The target is a MerR-family DNA-binding transcriptional regulator from Bifidobacterium, or possibly one domain of it.

Target sequence: MSTQKWHSIGEASLYCGLPESTLRYYEDVGIIEPIARDPQSGHRAYSDADLQSLLIISCLSATGMSLAKMKEYMANRERGKAGASTEIELLQDQKRLLEEEQRFLQAREEYVALKINYWQAVSAGDDAEASRIGSLAEEKVKRLSHWHDSPAPETKPTTKHDISTT

Starting 90-residue minibinder: DDDDDDDDDEELRKKIYSLEEIALRMIKQQPKKTKNPKIKELLKEIIKKLEEFAKDSDKMDPDVVMKQLKEIIKNARYILAFGIDSEPSQ

A model of the two together, with the target as the first chain:
């Protein structure tokens, strides 16, 4: 007979890298199954299987997956082939969201770079260059903020759509 | 005040030993769950790193040890999760 190893919430938190309050919350909302309680103290007792589940949840959370999506993922992870299409869809959706975040992060970095150039022009006393750069930075922010339609291709053909079509 | 500092170091040492034991035990079980030879090799490297870390951790400042131990486990976390979840695919 194997003897179950039990871990405190503090040990579980240290191992999986999630705060104790988060572990309690994830149990409350059903992302993980109810945790056993020590009959003498009433404290939560995490099994090795619970620690493995928390490790998976920690990785999903690090990708920015929503609580609802993590709950769905965990509910299906042991269904094997029967759950596979659901897991694929959840992960594909998260991948798409991460790709959008990467695009926005790059745009924010480019905006910051323009602002650096702006202040360099101000420091050099080049008012015309500072004004030109300031207008570029404002236009870039407006385009990003509005989901603005790429300039409609009133003129230009499409030769670079491989990345978006995969 | 000063007594609190001594108690904190002893309490921190207990947490370090517990975390080292948990991490090594949990990670050593993972090679049985994956057939992927690259993941098995990465797990062996993590186990070796943790074992060598644990040999010397008593000789180091416990705050430094806890920080480094957390970093080792954090860096291993994705490999461990893949070992649990992704056994059947390539």
């Amino acid at each position: 007979m194997s003897t179950q190893k039990w871990h405190s919430i503090g040990e579980a938190s240290l191992y999986c890298g999630l705060p104790e309050s988060t572990l309690r919350y994830y149990e409350d909302v059903g992302i993980i199954e109810p945790i056993a309680r020590d009959p003498q103290s009433g404290h939560r007792a995490y099994s090795d299987a619970d620690l493995q589940s928390l490790l998976i949840i920690s990785c999903l959370s690090a990708t920015g997956m929503s609580l609802a999506k993590m709950k769905e993922y965990m509910a299906n992870r042991e269904r094997g082939k029967a759950g596979a299409s659901t897991e694929i869809e959840l992960l594909q959706d998260q991948k798409r969201l991460l790709e959008e975040e990467q695009r926005f992060l790059q745009a924010r970095e480019e905006y910051v770079a323009l602002k650096i150039n702006y202040w360099q022009a101000v420091s050099a006393g080049d008012d015309a260059e500072a004004s030109r750069i300031g207008s570029l930075a404002e236009e870039k922010v407006k385009r990003l903020s509005h989901w603005h339609d790429s300039p409609a291709p009133e003129t230009k053909p499409t030769t670079k759509h491989d990345i978006s079509t995969t | 005040d000063d007594d609190d500092d001594d108690d904190d170091d002893e309490e921190l040492r207990k947490k370090i030993y517990s975390l080292e034991e948990i991490a090594l035990r949990m990670i050593k079980q993972q090679p049985k769950k994956t057939k992927n030879p690259k993941i098995k090799e990465l797990l062996k490297e993590i186990i070796k790193k943790l074992e060598e870390f644990a040999k010397d951790s008593d000789k180091m400042d416990p705050d430094v040890v806890m920080k480094q131990l957390k970093e080792i486990i954090k860096n291993a976390r994705y490999i461990l999760a893949f070992g649990i979840d992704s056994e059947p695919s390539q």

The site is mostly helical. It offers nonpolar surface at target Leu14, Tyr15, Leu51, Leu55 and Ile56, and charges at target Lys5, Glu11, Asp48 and Arg77. The binder meets it with helices 1 and 3.

All structures and binding effects here are computed, not measured. Each mutant is compared with the parent, the best design so far. Residues belong to the binder unless marked as the target's.

## Mutant 1

Ser89, near the binder's C-terminus, has no lasting contact with the target. What does p.Ser89Ala do?

Predicted binding is essentially unchanged, so the parent stays. Alanine does not engage the target either, which probably explains why the hydroxyl is dispensable.

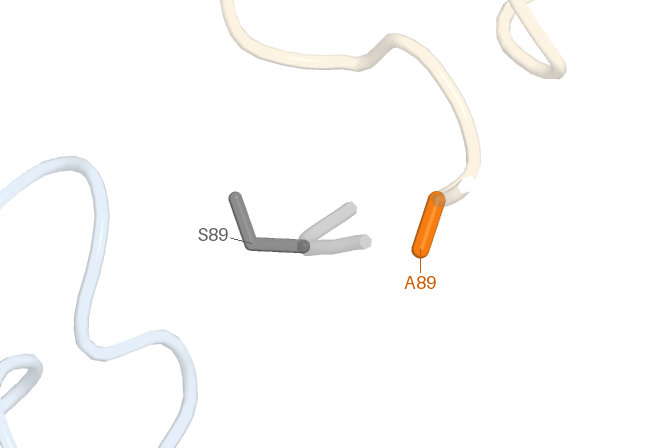
The p.Ser89Ala site, with the old side chain gray and the new orange; target residues, blue elsewhere, are too distant to appear. Only one of the repeated predictions is pictured each time, with dashes for its possible hydrogen bonds; the text follows the consensus of the predictions, so the two can differ.

## Mutant 2

Leu80 in helix 3 rests against target Leu55. How does p.Leu80Ile fare?

It makes no appreciable difference to predicted binding and is set aside. Isoleucine meets the same target leucine, suggesting that either branching pattern suits this hydrophobic contact.

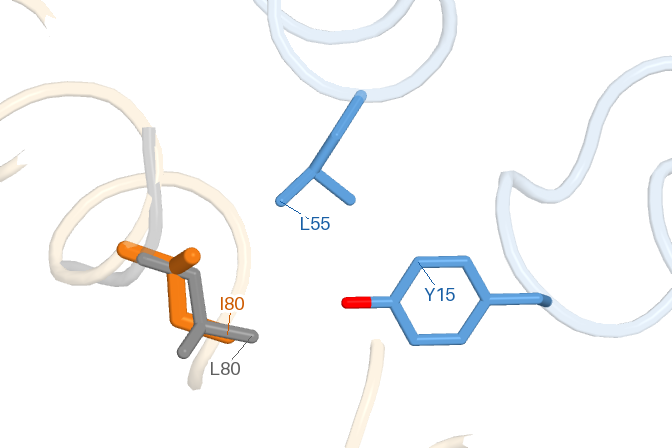
p.Leu80Ile beside target Tyr15 and Leu55.

## Mutant 3

In helix 1, Ser18 hydrogen-bonds to target Glu11, and Met26 lies against target Tyr15, Asp48, Leu51 and Gln52. In helix 3, Arg77 hydrogen-bonds to the backbone of target Tyr15 and Cys16 and touches target Leu55, while Ile84 meets target Gln52. What follows from p.Ser18Arg/p.Met26Asn/p.Arg77Met/p.Ile84Gln?

The combination is predicted to impair binding severely and is dropped. The mutant cannot be placed reliably on the target, so its contacts are unknown. Making two hydrophobic positions polar and removing Arg77's hydrogen-bond donors are plausible costs, but no single mutation can be blamed.

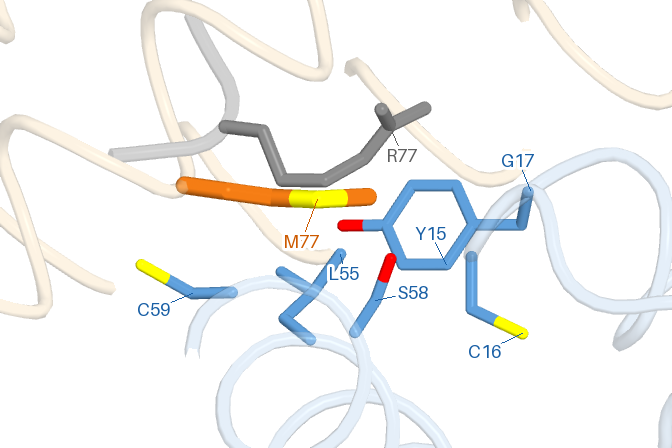
p.Arg77Met with target Tyr15, Cys16, Leu55 and their neighbours.

## Mutant 4

Tyr78 in helix 3 leans on target Cys59. What is the effect of p.Tyr78Pro?

Proline is predicted to improve binding, and this mutant becomes the parent. Pro78 only grazes target Cys59, so the contacts do not explain the gain. Removing a bulky ring or restricting the backbone may help the helix settle.

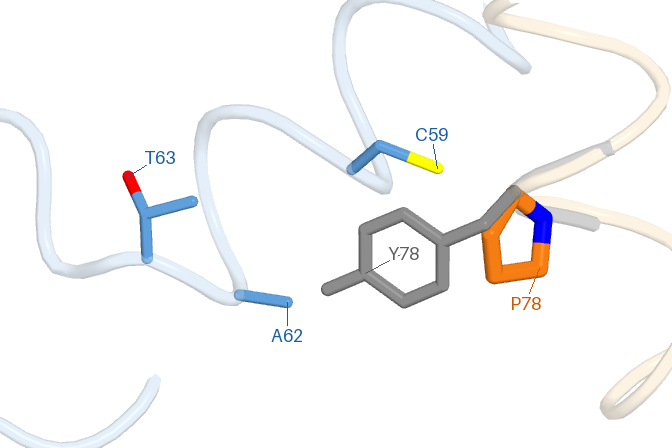
p.Tyr78Pro near target Cys59, Ala62 and Thr63.

## Mutant 5

Arg25 in helix 1 forms a salt bridge with target Asp48 and a hydrogen bond with target His7, while lying against the like-charged target Lys5. Met26 touches target Tyr15, Asp48 and Leu51. In helix 3, Lys70 brushes target Leu14, and Ala81 sits against target Leu55, Ile56 and Cys59. How does p.Arg25Tyr/p.Met26Tyr/p.Lys70Met/p.Ala81Thr compare?

A large impairment of binding is predicted, and the parent stands. Tyr25 keeps only target Lys5, Met70 disengages, and Thr81 loses target Cys59. Tyr26 retains its neighbours and adds hydrogen bonds to target His7 and Asp48. These apparently cannot offset the combined costs, which may include the lost salt bridge.

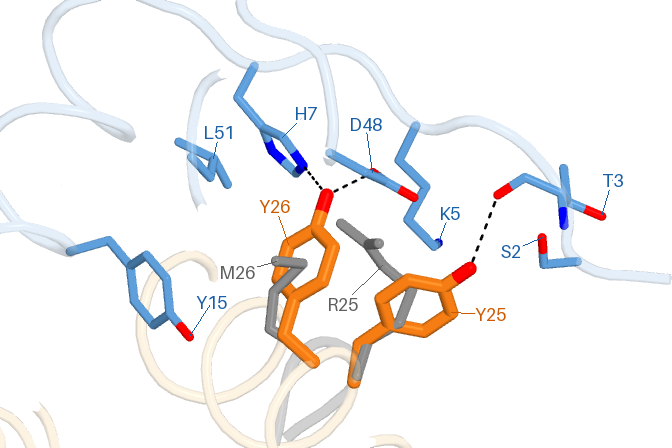
p.Arg25Tyr/p.Met26Tyr among target residues including Lys5, His7, Tyr15 and Asp48.

## Mutant 6

Lys15 in helix 1 lies along target Leu14. Does p.Lys15Met matter?

Computed binding stays about level, and lysine remains. Methionine only skims target Leu14, so its greater hydrophobicity probably buries little extra surface.

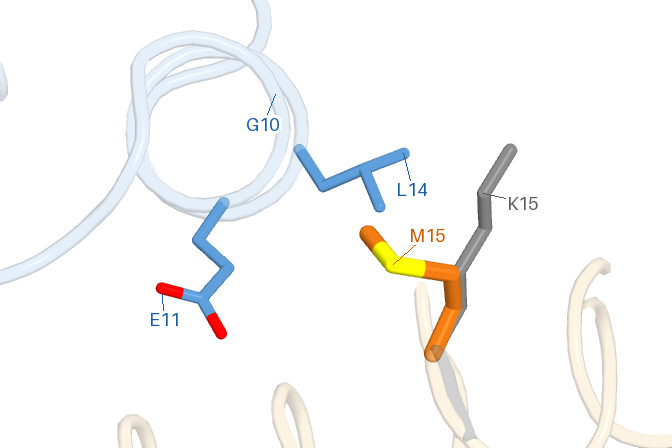
p.Lys15Met near target Gly10, Glu11 and Leu14.

## Mutant 7

Met26 contacts target Tyr15, Asp48 and Leu51, Leu80 meets target Leu55, and Ile84 meets target Gln52. Pro88, at the end of helix 3, has no stable partner. What comes of p.Met26Leu/p.Leu80Ile/p.Ile84Leu/p.Pro88Ala?

Together they are predicted to improve binding, and all four enter the parent. Leu26 and Ile80 keep the same partners. Leu84 reaches target Ile56 as well as Gln52, and its backbone hydrogen-bonds to target Arg77. Ala88 lightly touches target Arg77 and Gly80, and the unchanged Ala23 now meets target Tyr15.

A closer hydrophobic fit is a likely reason. The credit cannot be apportioned, although p.Leu80Ile alone is neutral in an earlier parent.

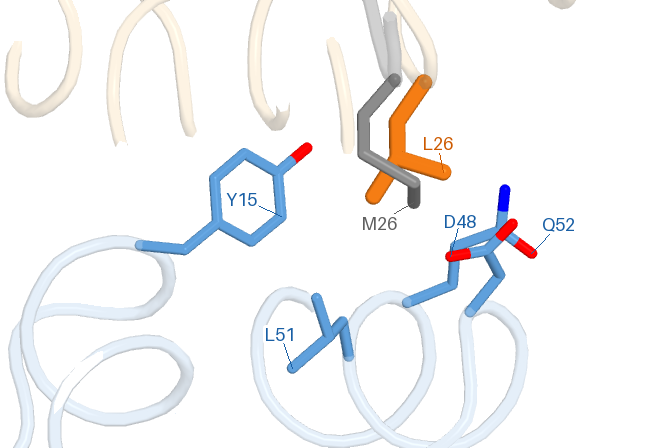
p.Met26Leu amid target Tyr15, Asp48, Leu51 and Gln52.

## Mutant 8

Glu45 in helix 2 has no regular partner on the target. What happens with p.Glu45Ser?

The prediction is for much the same binding, so glutamate stays. Serine is also outside the interface, where losing this charge seems to matter little.

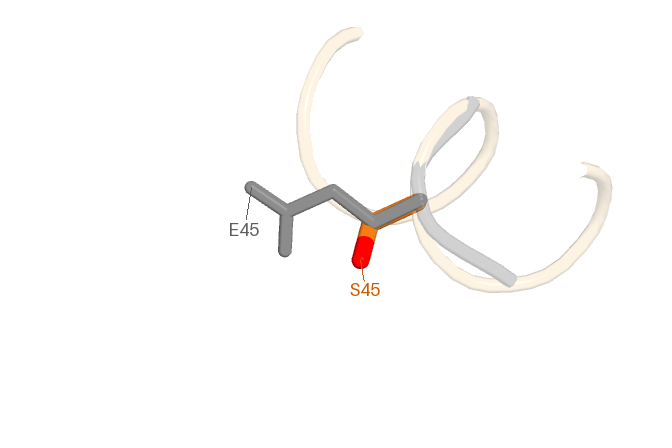
p.Glu45Ser, with no target residue near enough to show.

## Mutant 9

Arg25 bonds with target His7 and Asp48, Leu26 lies against target Tyr15, Asp48 and Leu51, and Lys70 grazes target Leu14. Leu84 engages target Gln52, Ile56 and Arg77. What does p.Arg25Asp/p.Leu26Ser/p.Lys70Ala/p.Leu84Lys do?

This set is predicted to impair binding greatly and is discarded. Asp25 pairs with target Lys5 but gives up target His7 and Asp48. Ser26 offers only a hydrogen bond to target Tyr15, Ala70 loses touch, and Lys84 preserves leucine's contacts. The losses at positions 25 and 26 plausibly outweigh the new charge pair, though neither mutation is tested alone.

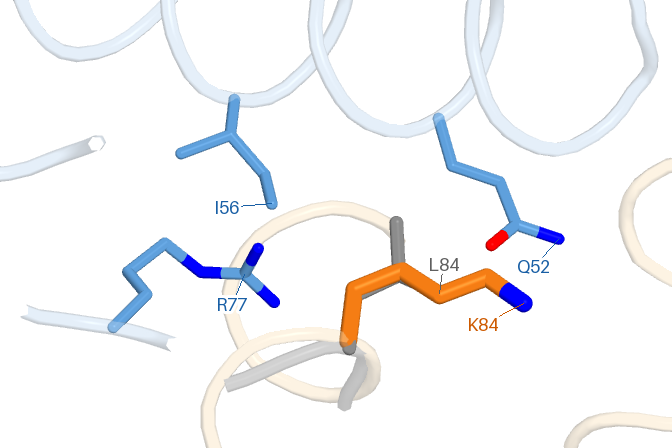
p.Leu84Lys beside target Gln52, Ile56 and Arg77.

## Mutant 10

In helix 1, Glu21 forms a salt bridge with target Lys5, Ile22 nestles against target His7, Glu11 and Tyr15, and Ala23 touches that same tyrosine. Arg77 hydrogen-bonds to the backbone of target Leu14, Tyr15 and Cys16. How does p.Glu21Tyr/p.Ile22Asn/p.Ala23Val/p.Arg77Asn fare?

Predicted binding is heavily impaired, leaving the parent in place. Tyr21 has no steady partner, Asn22 keeps only target His7, and Asn77 only target Leu55. Val23 still meets target Tyr15, but Leu19 no longer does, and Arg25 loses its hydrogen bond to target His7. Asparagine at 77 is probably too short to reach the target backbone, one of several possible causes.

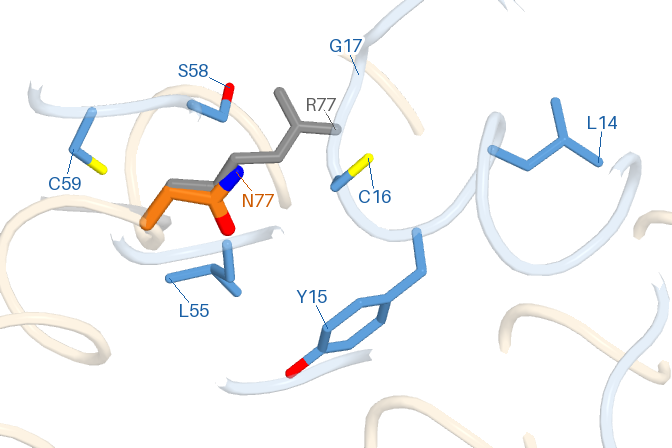
p.Arg77Asn with target residues including Leu14, Tyr15, Cys16 and Leu55.

## Mutant 11

Leu84 spans target Gln52 and Ile56, with its backbone bonded to target Arg77. What follows from p.Leu84Asn?

Asparagine is predicted to impair binding, so leucine stays. Asn84 retains only target Ile56. Elsewhere, Pro78 settles against target Cys59, while binder Arg77 loses its bond to the backbone of target Leu14. A polar amide seems a poor substitute for leucine's hydrocarbon surface.

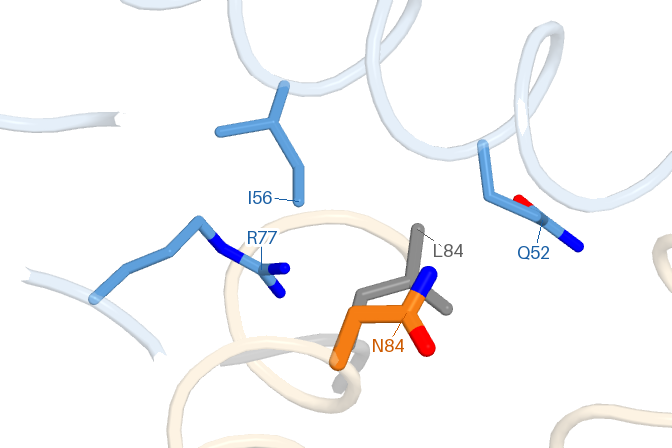
p.Leu84Asn near target Gln52, Ile56 and Arg77.

## Mutant 12

Asp7, Glu52 and Asn75, in helices 1, 2 and 3 respectively, make no sustained target contact, while Ser89 brushes target Gly80 and Lys81. Does p.Asp7Glu/p.Glu52Asp/p.Asn75Asp/p.Ser89Val change anything?

No clear shift in binding is predicted, and none of the mutations is kept. The first three positions stay out of contact. Val89 rests on target Gly80, a contact perhaps too peripheral to count.

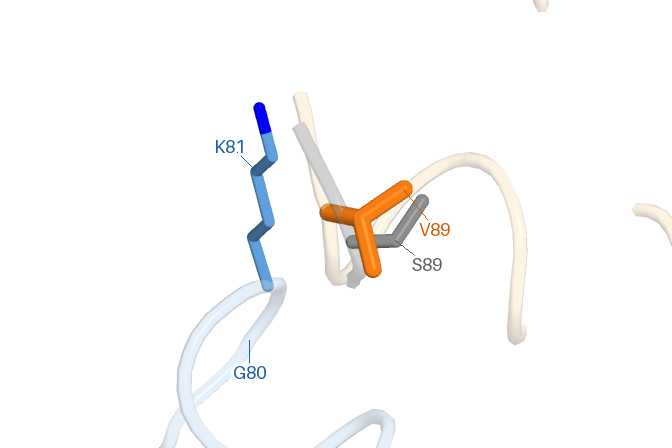
p.Ser89Val beside target Gly80 and Lys81.

## Mutant 13

With Ser89 now just reaching target Gly80 and Lys81, what does p.Ser89Ala do in this parent?

Modelled binding again holds steady, and serine remains. Ala89 makes the same glancing contacts, and Ala88 sits more firmly against target Arg77, apparently to little effect.

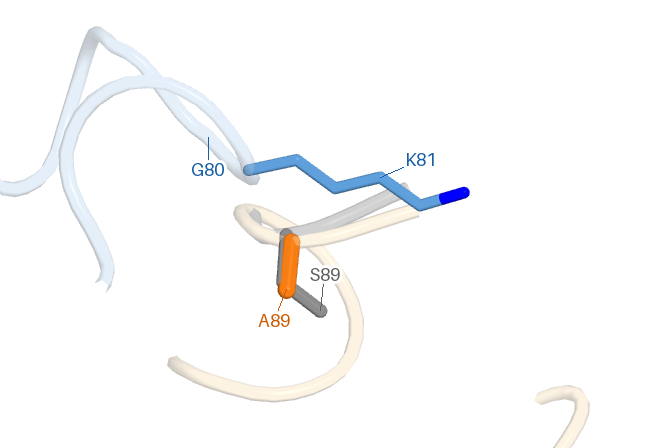
p.Ser89Ala beside target Gly80 and Lys81.

## Mutant 14

Ile73 in helix 3 makes faint contact with target Tyr15. How does p.Ile73Val compare?

It is predicted to be neutral for binding and is not adopted. Valine also skims the tyrosine, suggesting that isoleucine's extra carbon contributes little.

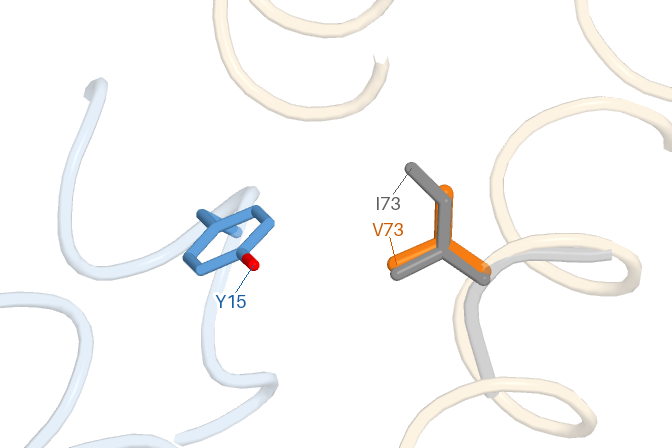
p.Ile73Val near target Tyr15.

## Mutant 15

Ala88 lies just within reach of target Arg77 and Gly80. What is the effect of p.Ala88Tyr?

Expected binding is about the same, so the parent is retained. Tyr88 lies against target Arg77 and Glu78 and hydrogen-bonds to the latter. The cost of displacing water from these charged residues may cancel the benefit.

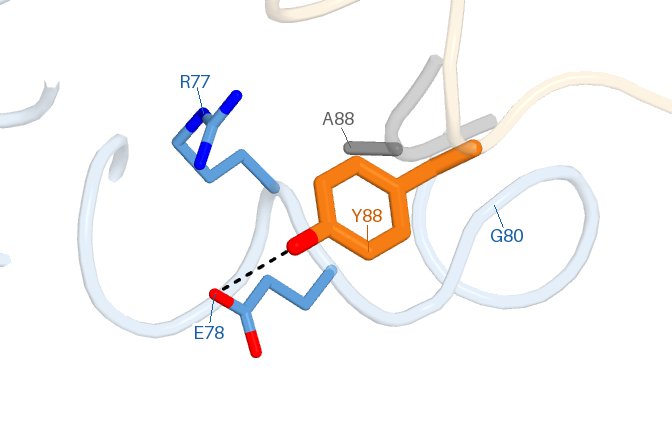
p.Ala88Tyr with target Arg77, Glu78 and Gly80.

## Mutant 16

Leu84 contacts target Gln52 and Ile56 through its side chain and target Arg77 through its backbone. What happens with p.Leu84Ser?

The mutation is predicted to impair binding and is rejected. Ser84 only brushes those partners and loses the backbone hydrogen bond, although Ile73 gains firmer contact with target Tyr15. Serine is probably too small and polar to fill leucine's place.

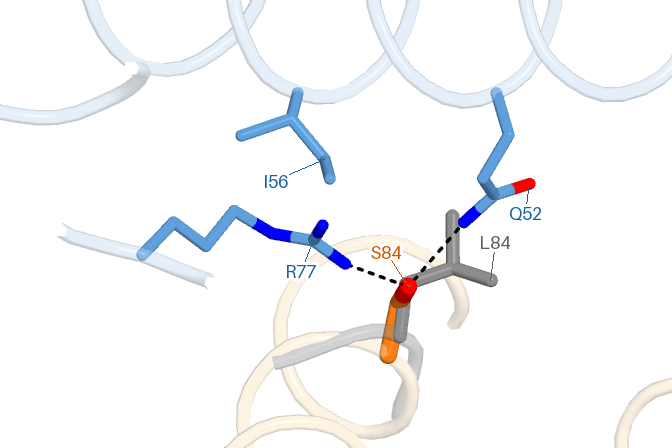
p.Leu84Ser near target Gln52, Ile56 and Arg77.

## The resulting design

The best design overall is mutant 7, which carries p.Met26Leu/p.Tyr78Pro/p.Leu80Ile/p.Ile84Leu/p.Pro88Ala. Relative to the start, these mutations are predicted to improve binding greatly.

Final sequence: DDDDDDDDDEELRKKIYSLEEIALRLIKQQPKKTKNPKIKELLKEIIKKLEEFAKDSDKMDPDVVMKQLKEIIKNARPIIAFGLDSEASQ

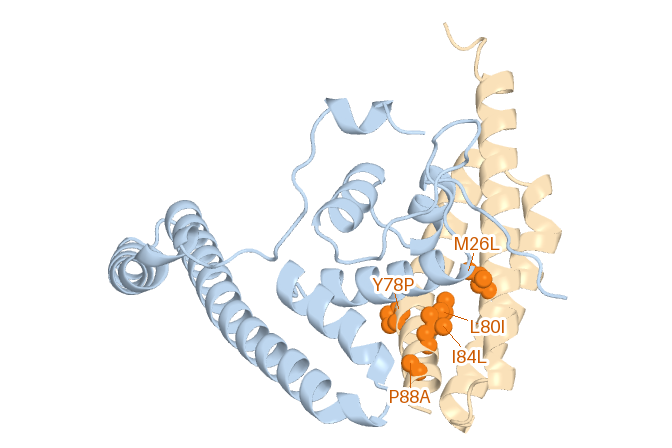
The final complex, with the target pale blue, the binder pale orange and the mutated side chains as orange spheres.

## What the predictions favor

The predictions favor a hydrophobic face built from two binder helices. Leu19, Ile22, Ala23 and Leu26 gather around target Tyr15, while Ile80, Ala81 and Leu84 cover target Leu55, Ile56 and Cys59. Single mutations give the firmest evidence: leucine is preferred to asparagine or serine at 84, proline is preferred to tyrosine at 78, and either leucine or isoleucine serves at 80.

Around this face, the favored design keeps long, hydrogen-bonding arginines at 25, for target His7 and Asp48, and at 77, for the target backbone from Leu14 to Cys16. Acidic Glu21 pairs with target Lys5, Asp85 engages target Tyr73 and Arg77, and Ser18 bonds to target Glu11. Support for these comes only from modelled contacts and, except for Asp85, combined mutations.

The predictions argue against small polar residues at 84, and against combinations that make positions 22 or 26 polar or remove either arginine. They show little to gain from the substitutions tried in helix 2 or at fringe positions 15, 73 and 89, or from enlarging Ala88 to tyrosine.